# Antibody Fv design against a Chloroflexota DUF951 domain-containing protein

Target sequence: MSQESTPQEPSVQPGDLVTLRKPHPCGSRQWVVSRIGADIGLTCTGCGRTVLLPRHEFRGKVQHITRRPEG

Starting Fv (VH and VL): VH: EVKLQESGPGLVAPSQSLSITCTVSGFSLTDFLINWVRQPPGKGLEWLGMIAGNVYTSYNSALKSRLSISKDNSKSQVFLKMNSLQTDDTARYYCARISYGDEKGDGAYWGQGTSVTVSS VL: DIELTQSPASLAVSLGQRATISCRASKSLTSNGKDLLFWYQQKPGQPPKLLIYLASNRASGVPDRFWGSGSGTDFTLNIHPVEEEDAATYYCQHKGDDSSTFGAGTKLEIK

The two are predicted to dock like this:
């Protein structure tokens, strides 16, 4: 069952920086949230690769979330 | 087919601002980061900055105080603004989508660039 | 910030011989086990074309006569055998999460 449960997921918005526990093959662990929906869209800031993670996978892989200050 | 195309003013007076638009097709700006690079005539490449996601930007530290990169996902456009132009800002300006790897769709996709001359 | 020093600034190589281009970084380019060093080819009037990513991987469609090597701070691009179409300027680039730098370029001419 891939049903999303909102009350227990990390709060993220498009534009947030996310550090994942494992590095991407390009050598970076840093991603920016590109979209929110049934899945979380992430764009690697190192190489530009975008992935979609089911919310439950996102919760298991995320190490840190940083809300970028308005700049 | 992935395409990027830059459109700019051509000629700009010193001390004025530069605005260049990169129009993309064949992919969604929400899914990729866009780099800006310039090249003065007869000289090498200089990275200017990039934008990823809606608001994440980074810039060449030497130029950061004069640069602003933004985008409009609904128009498939990325914008470069540079303030306080001088004659040594004369260059060809490129936007590029670059993703590394051996997956389908990876690669470096560059626009043809737009020439900007800063002169009175 | 990272500086990249390419050498030589230009070279002339006979058809069929080896061209070797060096890129040296002011700091290690290794991040999470990957060397964040890239090689581009640029011919006059054209945008750059990616040849090598992450120090040693050929981009799609790049002939195997182009190959990259090195790690940490010292990198090379090799072309063997050199063909007439290889006359171009070659750039190394570093790209991290928040910054990027190009080398000054190396112009390759065919004798």
């Amino acid at each position: 069952m891939s049903q999303e449960s909102t009350p227990q997921e990390p709060s993220v918005q498009p534009g947030d920086l996310v550090t994942l526990r494992k590095p991407h093959p390009c050598g970076s662990r840093q991603w920016v949230v590109s979209r929110i929906g049934a899945d979380i869209g992430l764009t690697c800031t190192g190489c530009g690769r975008t992935v979609l993670l089911p919310r439950h996978e996102f919760r298991g892989k995320v190490q840190h979330i940083t809300r970028r200050p308005e700049g | 087919e992935v395409k990027l195309q830059e459109s700019g003013p051509g000629l700009v007076a010193p001390s004025q601002s530069l605005s260049i638009t990169c129009t993309v097709s064949g992919f969604s700006l929400t899914d990729f980061l866009i780099n800006w690079v310039r090249q003065p005539p007869g000289k090498g490449l200089e990275w200017l900055g990039m934008i990823a996601g809606n608001v994440y930007t980074s810039y060449n530290s030497a130029l950061k105080s004069r640069l602003s990169i933004s985008k409009d996902n609904s128009k498939s456009q990325v914008f470069l603004k540079m303030n306080s132009l001088q004659t040594d800002d004369t260059a060809r300006y490129y936007c590029a989508r670059i993703s590394y790897g051996d997956e389908k769709g990876d690669g470096a996709y560059w626009g043809q660039g737009t020439s900007v001359t800063v002169s009175s | 910030d990272i500086e990249l020093t390419q050498s030589p600034a230009s070279l002339a190589v006979s058809l069929g011989q080896r061209a070797t281009i060096s890129c040296r970084a002011s700091k290690s380019l290794t991040s999470n086990g990957k060397d964040l060093l890239f090689w581009y080819q640029q011919k006059p009037g054209q945008p750059p074309k990616l040849l090598i990513y992450l120090a040693s991987n050929r981009a799609s469609g790049v002939p195997d006569r182009f190959w990259g090597s090195g790690s940490g701070t010292d990198f090379t691009l090799n072309i063997h055998p050199v063909e007439e179409e290889d006359a171009a300027t070659y750039y190394c680039q570093h790209k991290g999460d928040d910054s990027s730098t190009f080398g000054a370029g190396t112009k390759l001419e065919i004798k």

The site on this DUF951 protein spans strands and loops. VL meets the P23–S28 loop, Q30, T45 and G46, while VH covers L17, V32 and C47–T50 and forms salt bridges with R35 and R49. Binder residues carry a VH or VL label and are numbered sequentially along each chain; unlabelled residues belong to the target.

All structures and binding changes here are computed predictions, not measurements. Each mutant is built on the working design, the best one so far.

## 1. VH T30I + VH D31Q + VH Y100R

The predicted effect is negative. VH Q31 loses the salt bridge to R35, although VH I30 takes over the backbone hydrogen bond to T50. In CDR-H3, VH R100 lies against C26 and G46, giving up the tyrosine's contact with C47 and the backbone bond to R49. The starting Fv remains the working design.

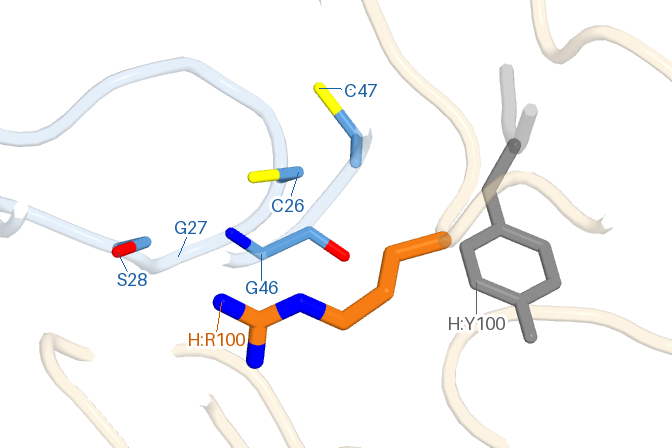
VH Y100R near C26, G46 and C47, with the old binder overlaid on the new pose, the old side chain gray, the new one orange and target residues blue. The close-ups each come from a single predicted structure, whose polar contacts are dashed; some don't hold up in repeat predictions, and the text doesn't count them.

## 2. VH A52V + VL L36R

This pair outperforms the starting Fv in silico. Both original side chains only graze the target. VH V52 now rests on V32 and T43, while VL R36 hydrogen-bonds to the backbone of C26 and G46. Valine adds nonpolar bulk, and arginine's long reach suits exposed loop carbonyls, so either could contribute. Both enter the working design.

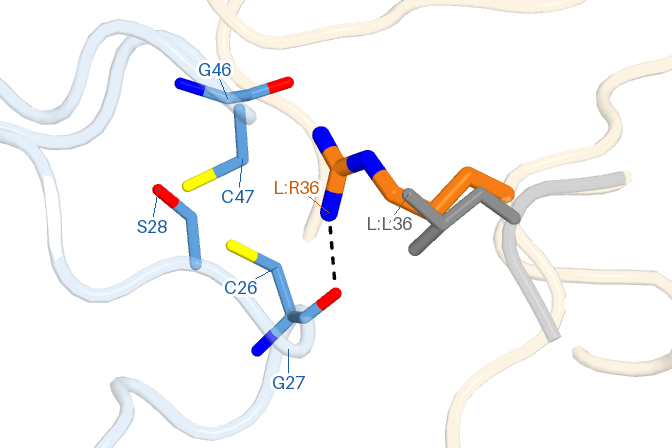
VL L36R beside C26, G27, G46 and C47.

## 3. VH T57L + VH G101S + VL D97N

Predicted binding is reduced. Neither VH replacement makes much contact. In CDR-L3, VL N97 keeps the aspartate's hydrogen bonds to S28 and T45 but loses the one to the G46 backbone. An amide may suit this polar cluster less well than a carboxylate.

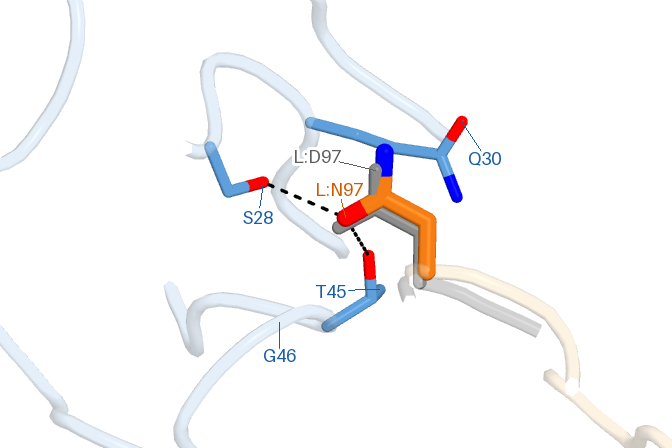
VL D97N among S28, Q30, T45 and G46.

## 4. VH S99L + VL K34Y + VL D97S

The mutant is less likely to bind, by the model. VH L99 gains packing against G48, and VL Y34 covers the same loop as the lysine. The shorter VL S97 loses the bond to G46, and the salt bridge from VH D106 to R49 disappears. These polar losses may outweigh the added packing.

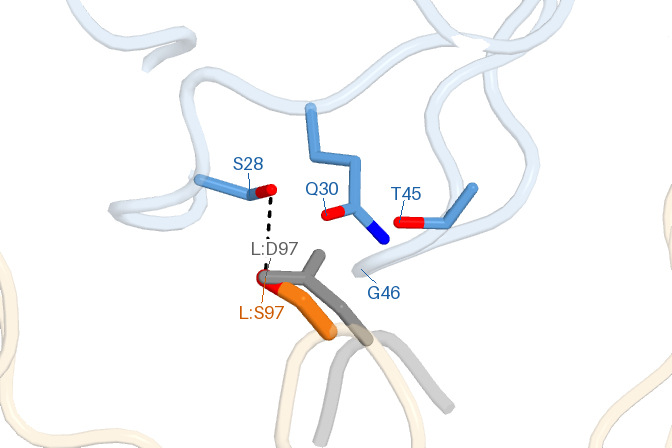
VL D97S with S28, Q30, T45 and G46.

## 5. VH E103V + VH D106N + VL D98Q

These replacements are expected to reduce affinity. VH E103 and VH D106 both engage R49, whereas their neutral successors make no lasting contact. VL Q98 also loses the aspartate's hydrogen bond to Q30. Removing negative charge beside an arginine is a plausible cost.

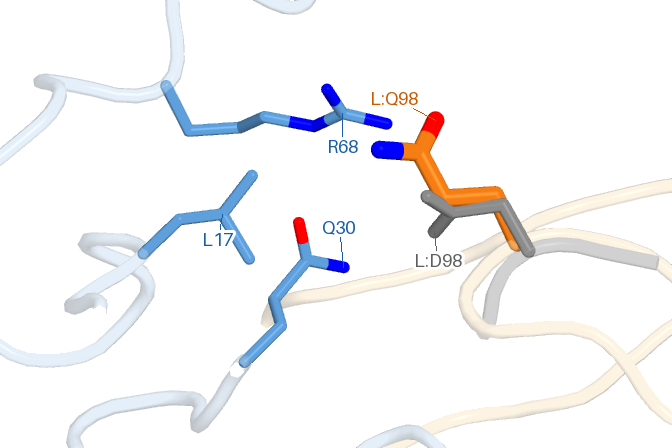
VL D98Q near L17, Q30 and R68.

## 6. VL R36S + VL G96P + VL D97N

The predicted effect is strongly negative. VL S36 no longer reaches C26 or G46, VL P96 loses the glycine's faint contacts, and VL N97 retains only packing against Q30. The loss of hydrogen bonds to both target loops probably matters, and proline may also distort CDR-L3.

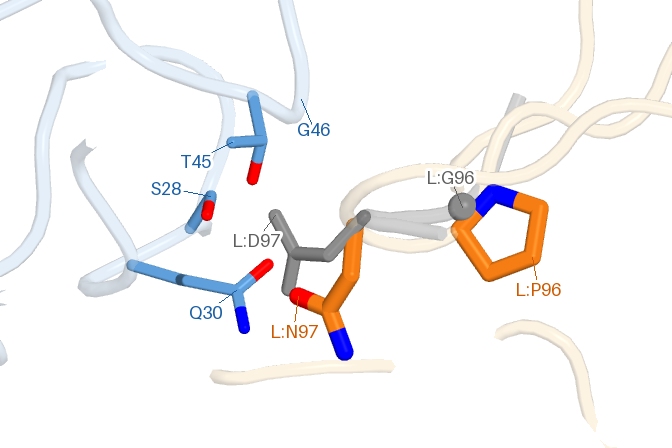
VL G96P + VL D97N beside S28, Q30, T45 and G46.

## 7. VH S99D + VL S31G

This mutant underperforms in silico. VH D99 stays as loosely engaged as the serine and forms no salt bridge with R49, which pairs with VH D102. VL G31 lacks a hydroxyl and loses the bond to the G27 backbone, possibly loosening the hold of CDR-L1.

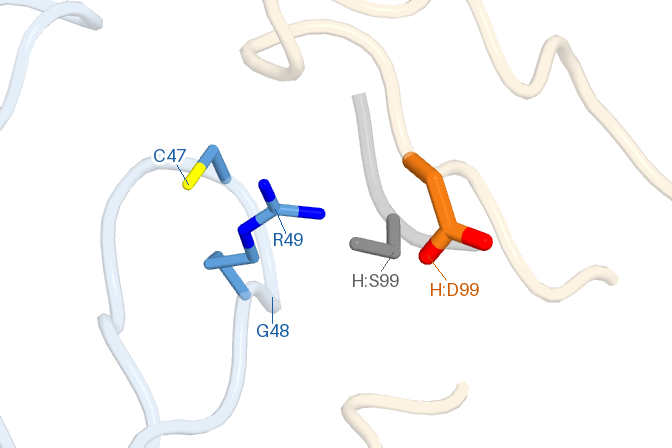
VH S99D next to C47, G48 and R49.

## 8. VH I98L + VL R36Q

Predicted binding is sharply reduced. VL Q36 bonds to the backbone of C26 but no longer to G46, and VH L98 loses an already marginal contact. The binder shifts on the target, and VH D31 parts from R35 and T43. Bridging both loops with arginine may help fix the overall orientation.

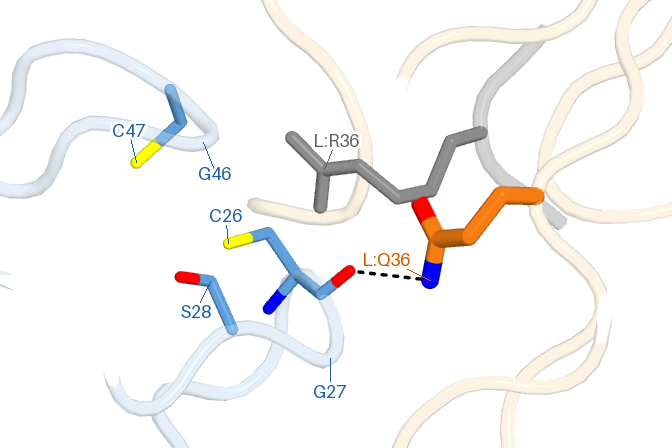
VL R36Q facing C26, G27, G46 and C47.

## 9. VH V52A + VH N54D + VH I98V

By the model, this combination is less likely to bind. VH A52 only brushes V32 and T43, where valine sits snugly, and VH D54 loses the asparagine's contact with P14. VH V98 remains peripheral. Thinner CDR-H2 packing is a reasonable explanation.

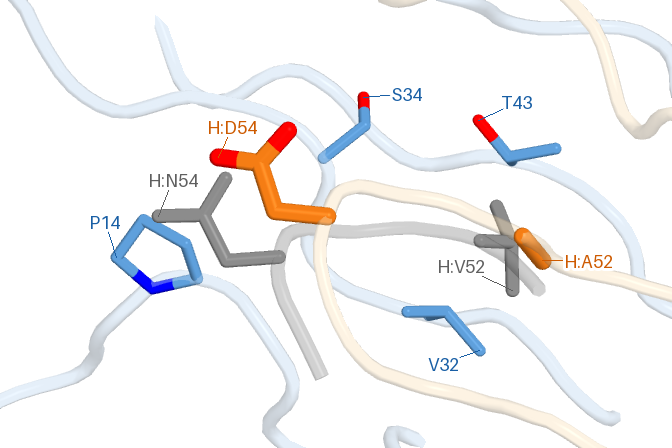
VH V52A + VH N54D near P14, V32, S34 and T43.

## 10. VH D31Q + VH G101P

The pair is expected to reduce affinity greatly. VH Q31 loses the R35 salt bridge and the backbone bond to T43, while VH P101 loses a faint contact with R49. Elsewhere, VH Y56 stops bonding to Q30. Glutamine may fit poorly, or proline may strain CDR-H3; the two effects cannot be separated.

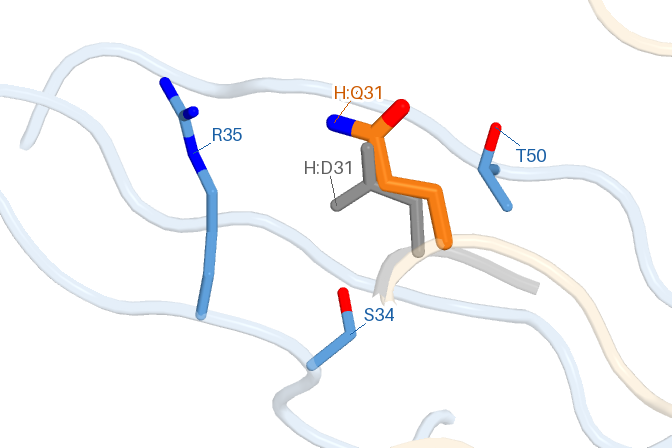
VH D31Q beside S34, R35 and T50.

## 11. VH F32W + VH S99L + VL L29V

Predicted binding is improved. VH L99 lies against G48 and R49, which serine hardly reaches. A glycine's exposed backbone and an arginine's aliphatic stem both offer surface for leucine. VH W32 keeps the contact with T50, its neighbour VH D31 gains a bond to S34, and VL V29 stays off the interface.

All three replacements are carried forward. VH S99L also occurs in mutant 4, suggesting that the VL replacements were the liability there.

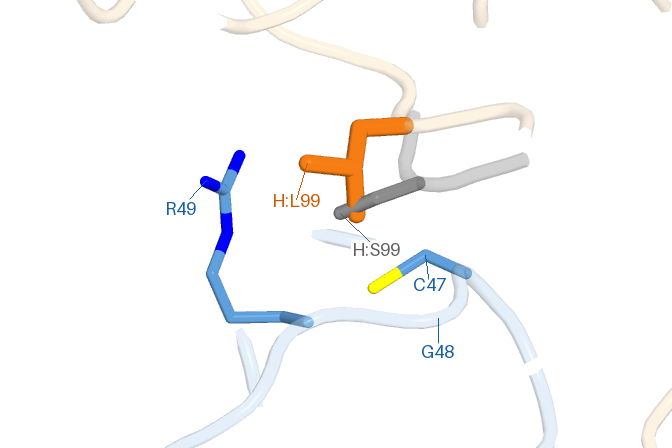
VH S99L alongside C47, G48 and R49.

## 12. VH D31G + VH I34V + VH V55L

Predicted binding is essentially unchanged. VH G31 keeps the backbone bond to T43 but sheds the contacts with S34, R35 and T50. The longer VH L55 settles against P14, G15 and R68, perhaps offsetting that loss, while VH V34 makes no stable contact. The working design stays as it is.

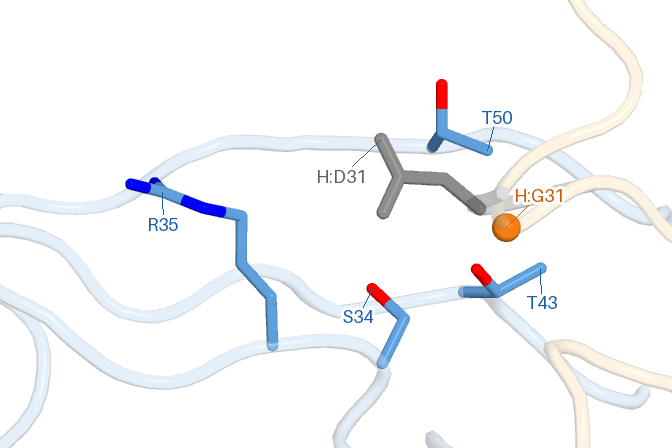
VH D31G with S34, R35, T43 and T50.

## 13. VH L99S + VH A108N + VL D97N

The predicted effect is negative. Returning to VH S99 removes the packing on G48 and R49, and VL N97 again lacks the bond to G46. VH N108 does not engage the target. The result fits a preference for VH L99 and VL D97 without isolating either.

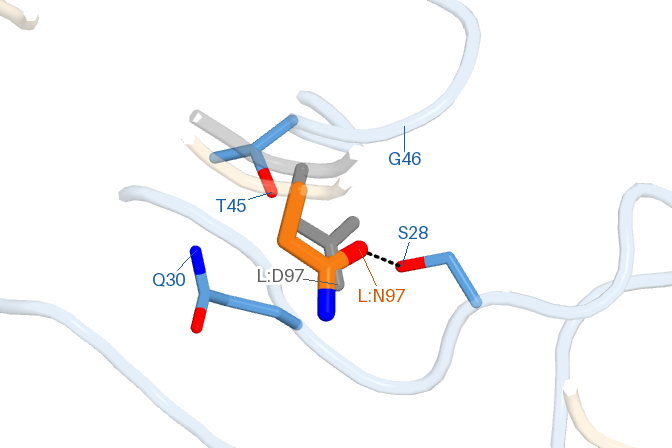
VL D97N near S28, Q30, T45 and G46.

## 14. VH Y56N + VH I98V + VL R36L

This mutant underperforms by a wide margin in silico. VH N56 touches V32 and R68 but loses the aromatic ring's contact with L17, and VH V98 remains marginal. The VL L36 side chain cannot hydrogen-bond to C26 or G46. As in mutants 6 and 8, a large drop accompanies removal of this arginine.

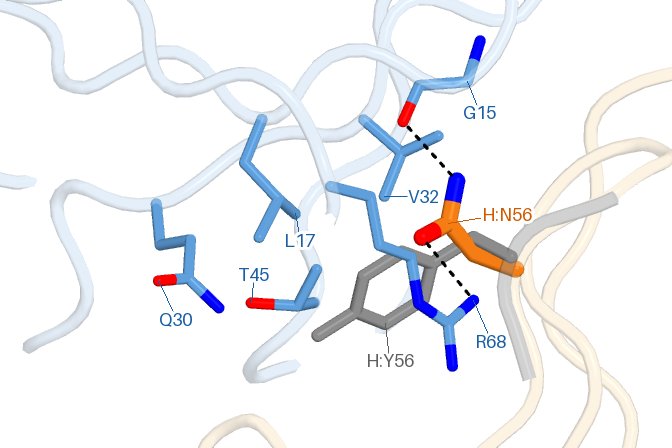
VH Y56N among L17, Q30, V32 and R68.

## 15. VH L33Y + VL S31E + VL D97E

The model makes this mutant far less likely to bind. It cannot be placed reliably on the target, so no new contacts explain the result. In the working design, VH L33 rests on T45 and G48, VL S31 bonds to G27, and VL D97 bonds to S28, T45 and G46. Each replacement is larger, so crowding is possible.

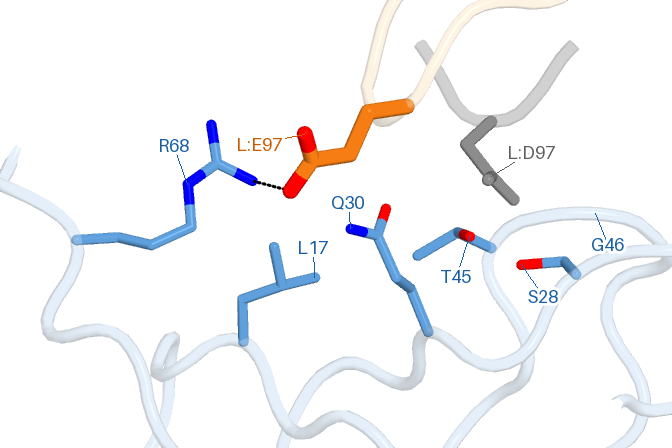
VL D97E with S28, Q30, T45 and G46.

## 16. VH D31G + VH N54D + VH V55L

This set is expected to enhance affinity and becomes the working design. As in mutant 12, VH G31 keeps only the backbone bond to T43, and VH L55 covers P14, G15 and R68. VH V52 gains contact with T45, while VH W32 leaves T50.

Unlike mutant 12, this one carries VH N54D and retains VH I34. VH D54 merely skims S34, as the asparagine does, so its contacts do not explain the gain. It may restore useful negative charge, although it also appears in the unfavorable mutant 9.

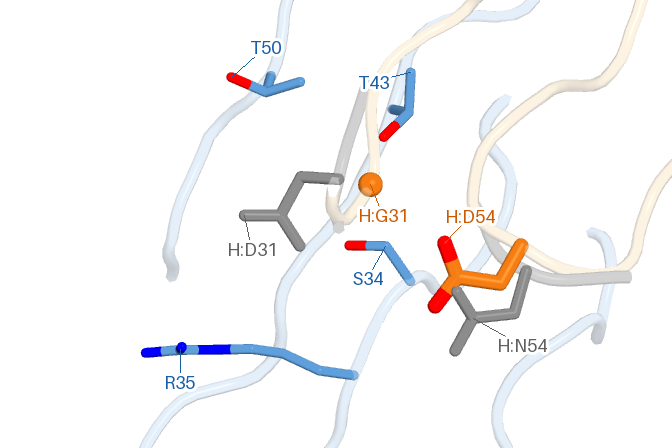
VH D31G + VH N54D near S34, R35, T43 and T50.

## The resulting design

Mutant 16 is the best overall, with a confidently modelled interface and greatly improved predicted binding over the start. It carries VH D31G + VH F32W + VH A52V + VH N54D + VH V55L + VH S99L + VL L29V + VL L36R.

Final Fv: VH: EVKLQESGPGLVAPSQSLSITCTVSGFSLTGWLINWVRQPPGKGLEWLGMIVGDLYTSYNSALKSRLSISKDNSKSQVFLKMNSLQTDDTARYYCARILYGDEKGDGAYWGQGTSVTVSS VL: DIELTQSPASLAVSLGQRATISCRASKSVTSNGKDRLFWYQQKPGQPPKLLIYLASNRASGVPDRFWGSGSGTDFTLNIHPVEEEDAATYYCQHKGDDSSTFGAGTKLEIK

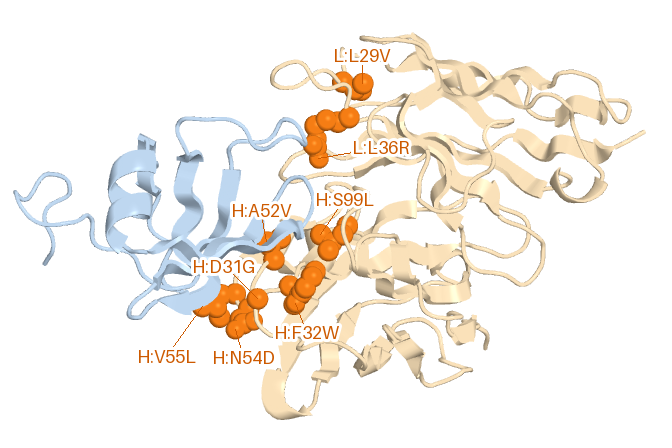
The whole final complex, with the target pale blue, the binder pale orange and side chains that differ from the start as orange spheres.

## What the target wants from a binder

In VL, the predictions favor polar side chains that hydrogen-bond to the target's loops. These are arginine at VL 36 to span C26 and G46, aspartate at VL 97 for S28 and T45, and serine at VL 31 for G27.

In VH, they favor hydrophobic packing: leucines at VH 33 and VH 99 around G48, valine at VH 52 on V32 and T43, leucine at VH 55 by P14, and tyrosines at VH 56 and VH 100 on L17 and C47, respectively. An acid at VH 106 pairs with R49. The R35 salt bridge appears dispensable when VH G31 comes with VH L55.

The predictions argue most strongly against replacing VL R36. They also disfavor asparagine, serine or glutamate at VL 97, glutamine at VH 31, neutralizing the acids near R49, and proline at VL 96 or VH 101. Every mutant combines replacements, so these preferences are inferred from patterns, and are best supported where a position changes repeatedly.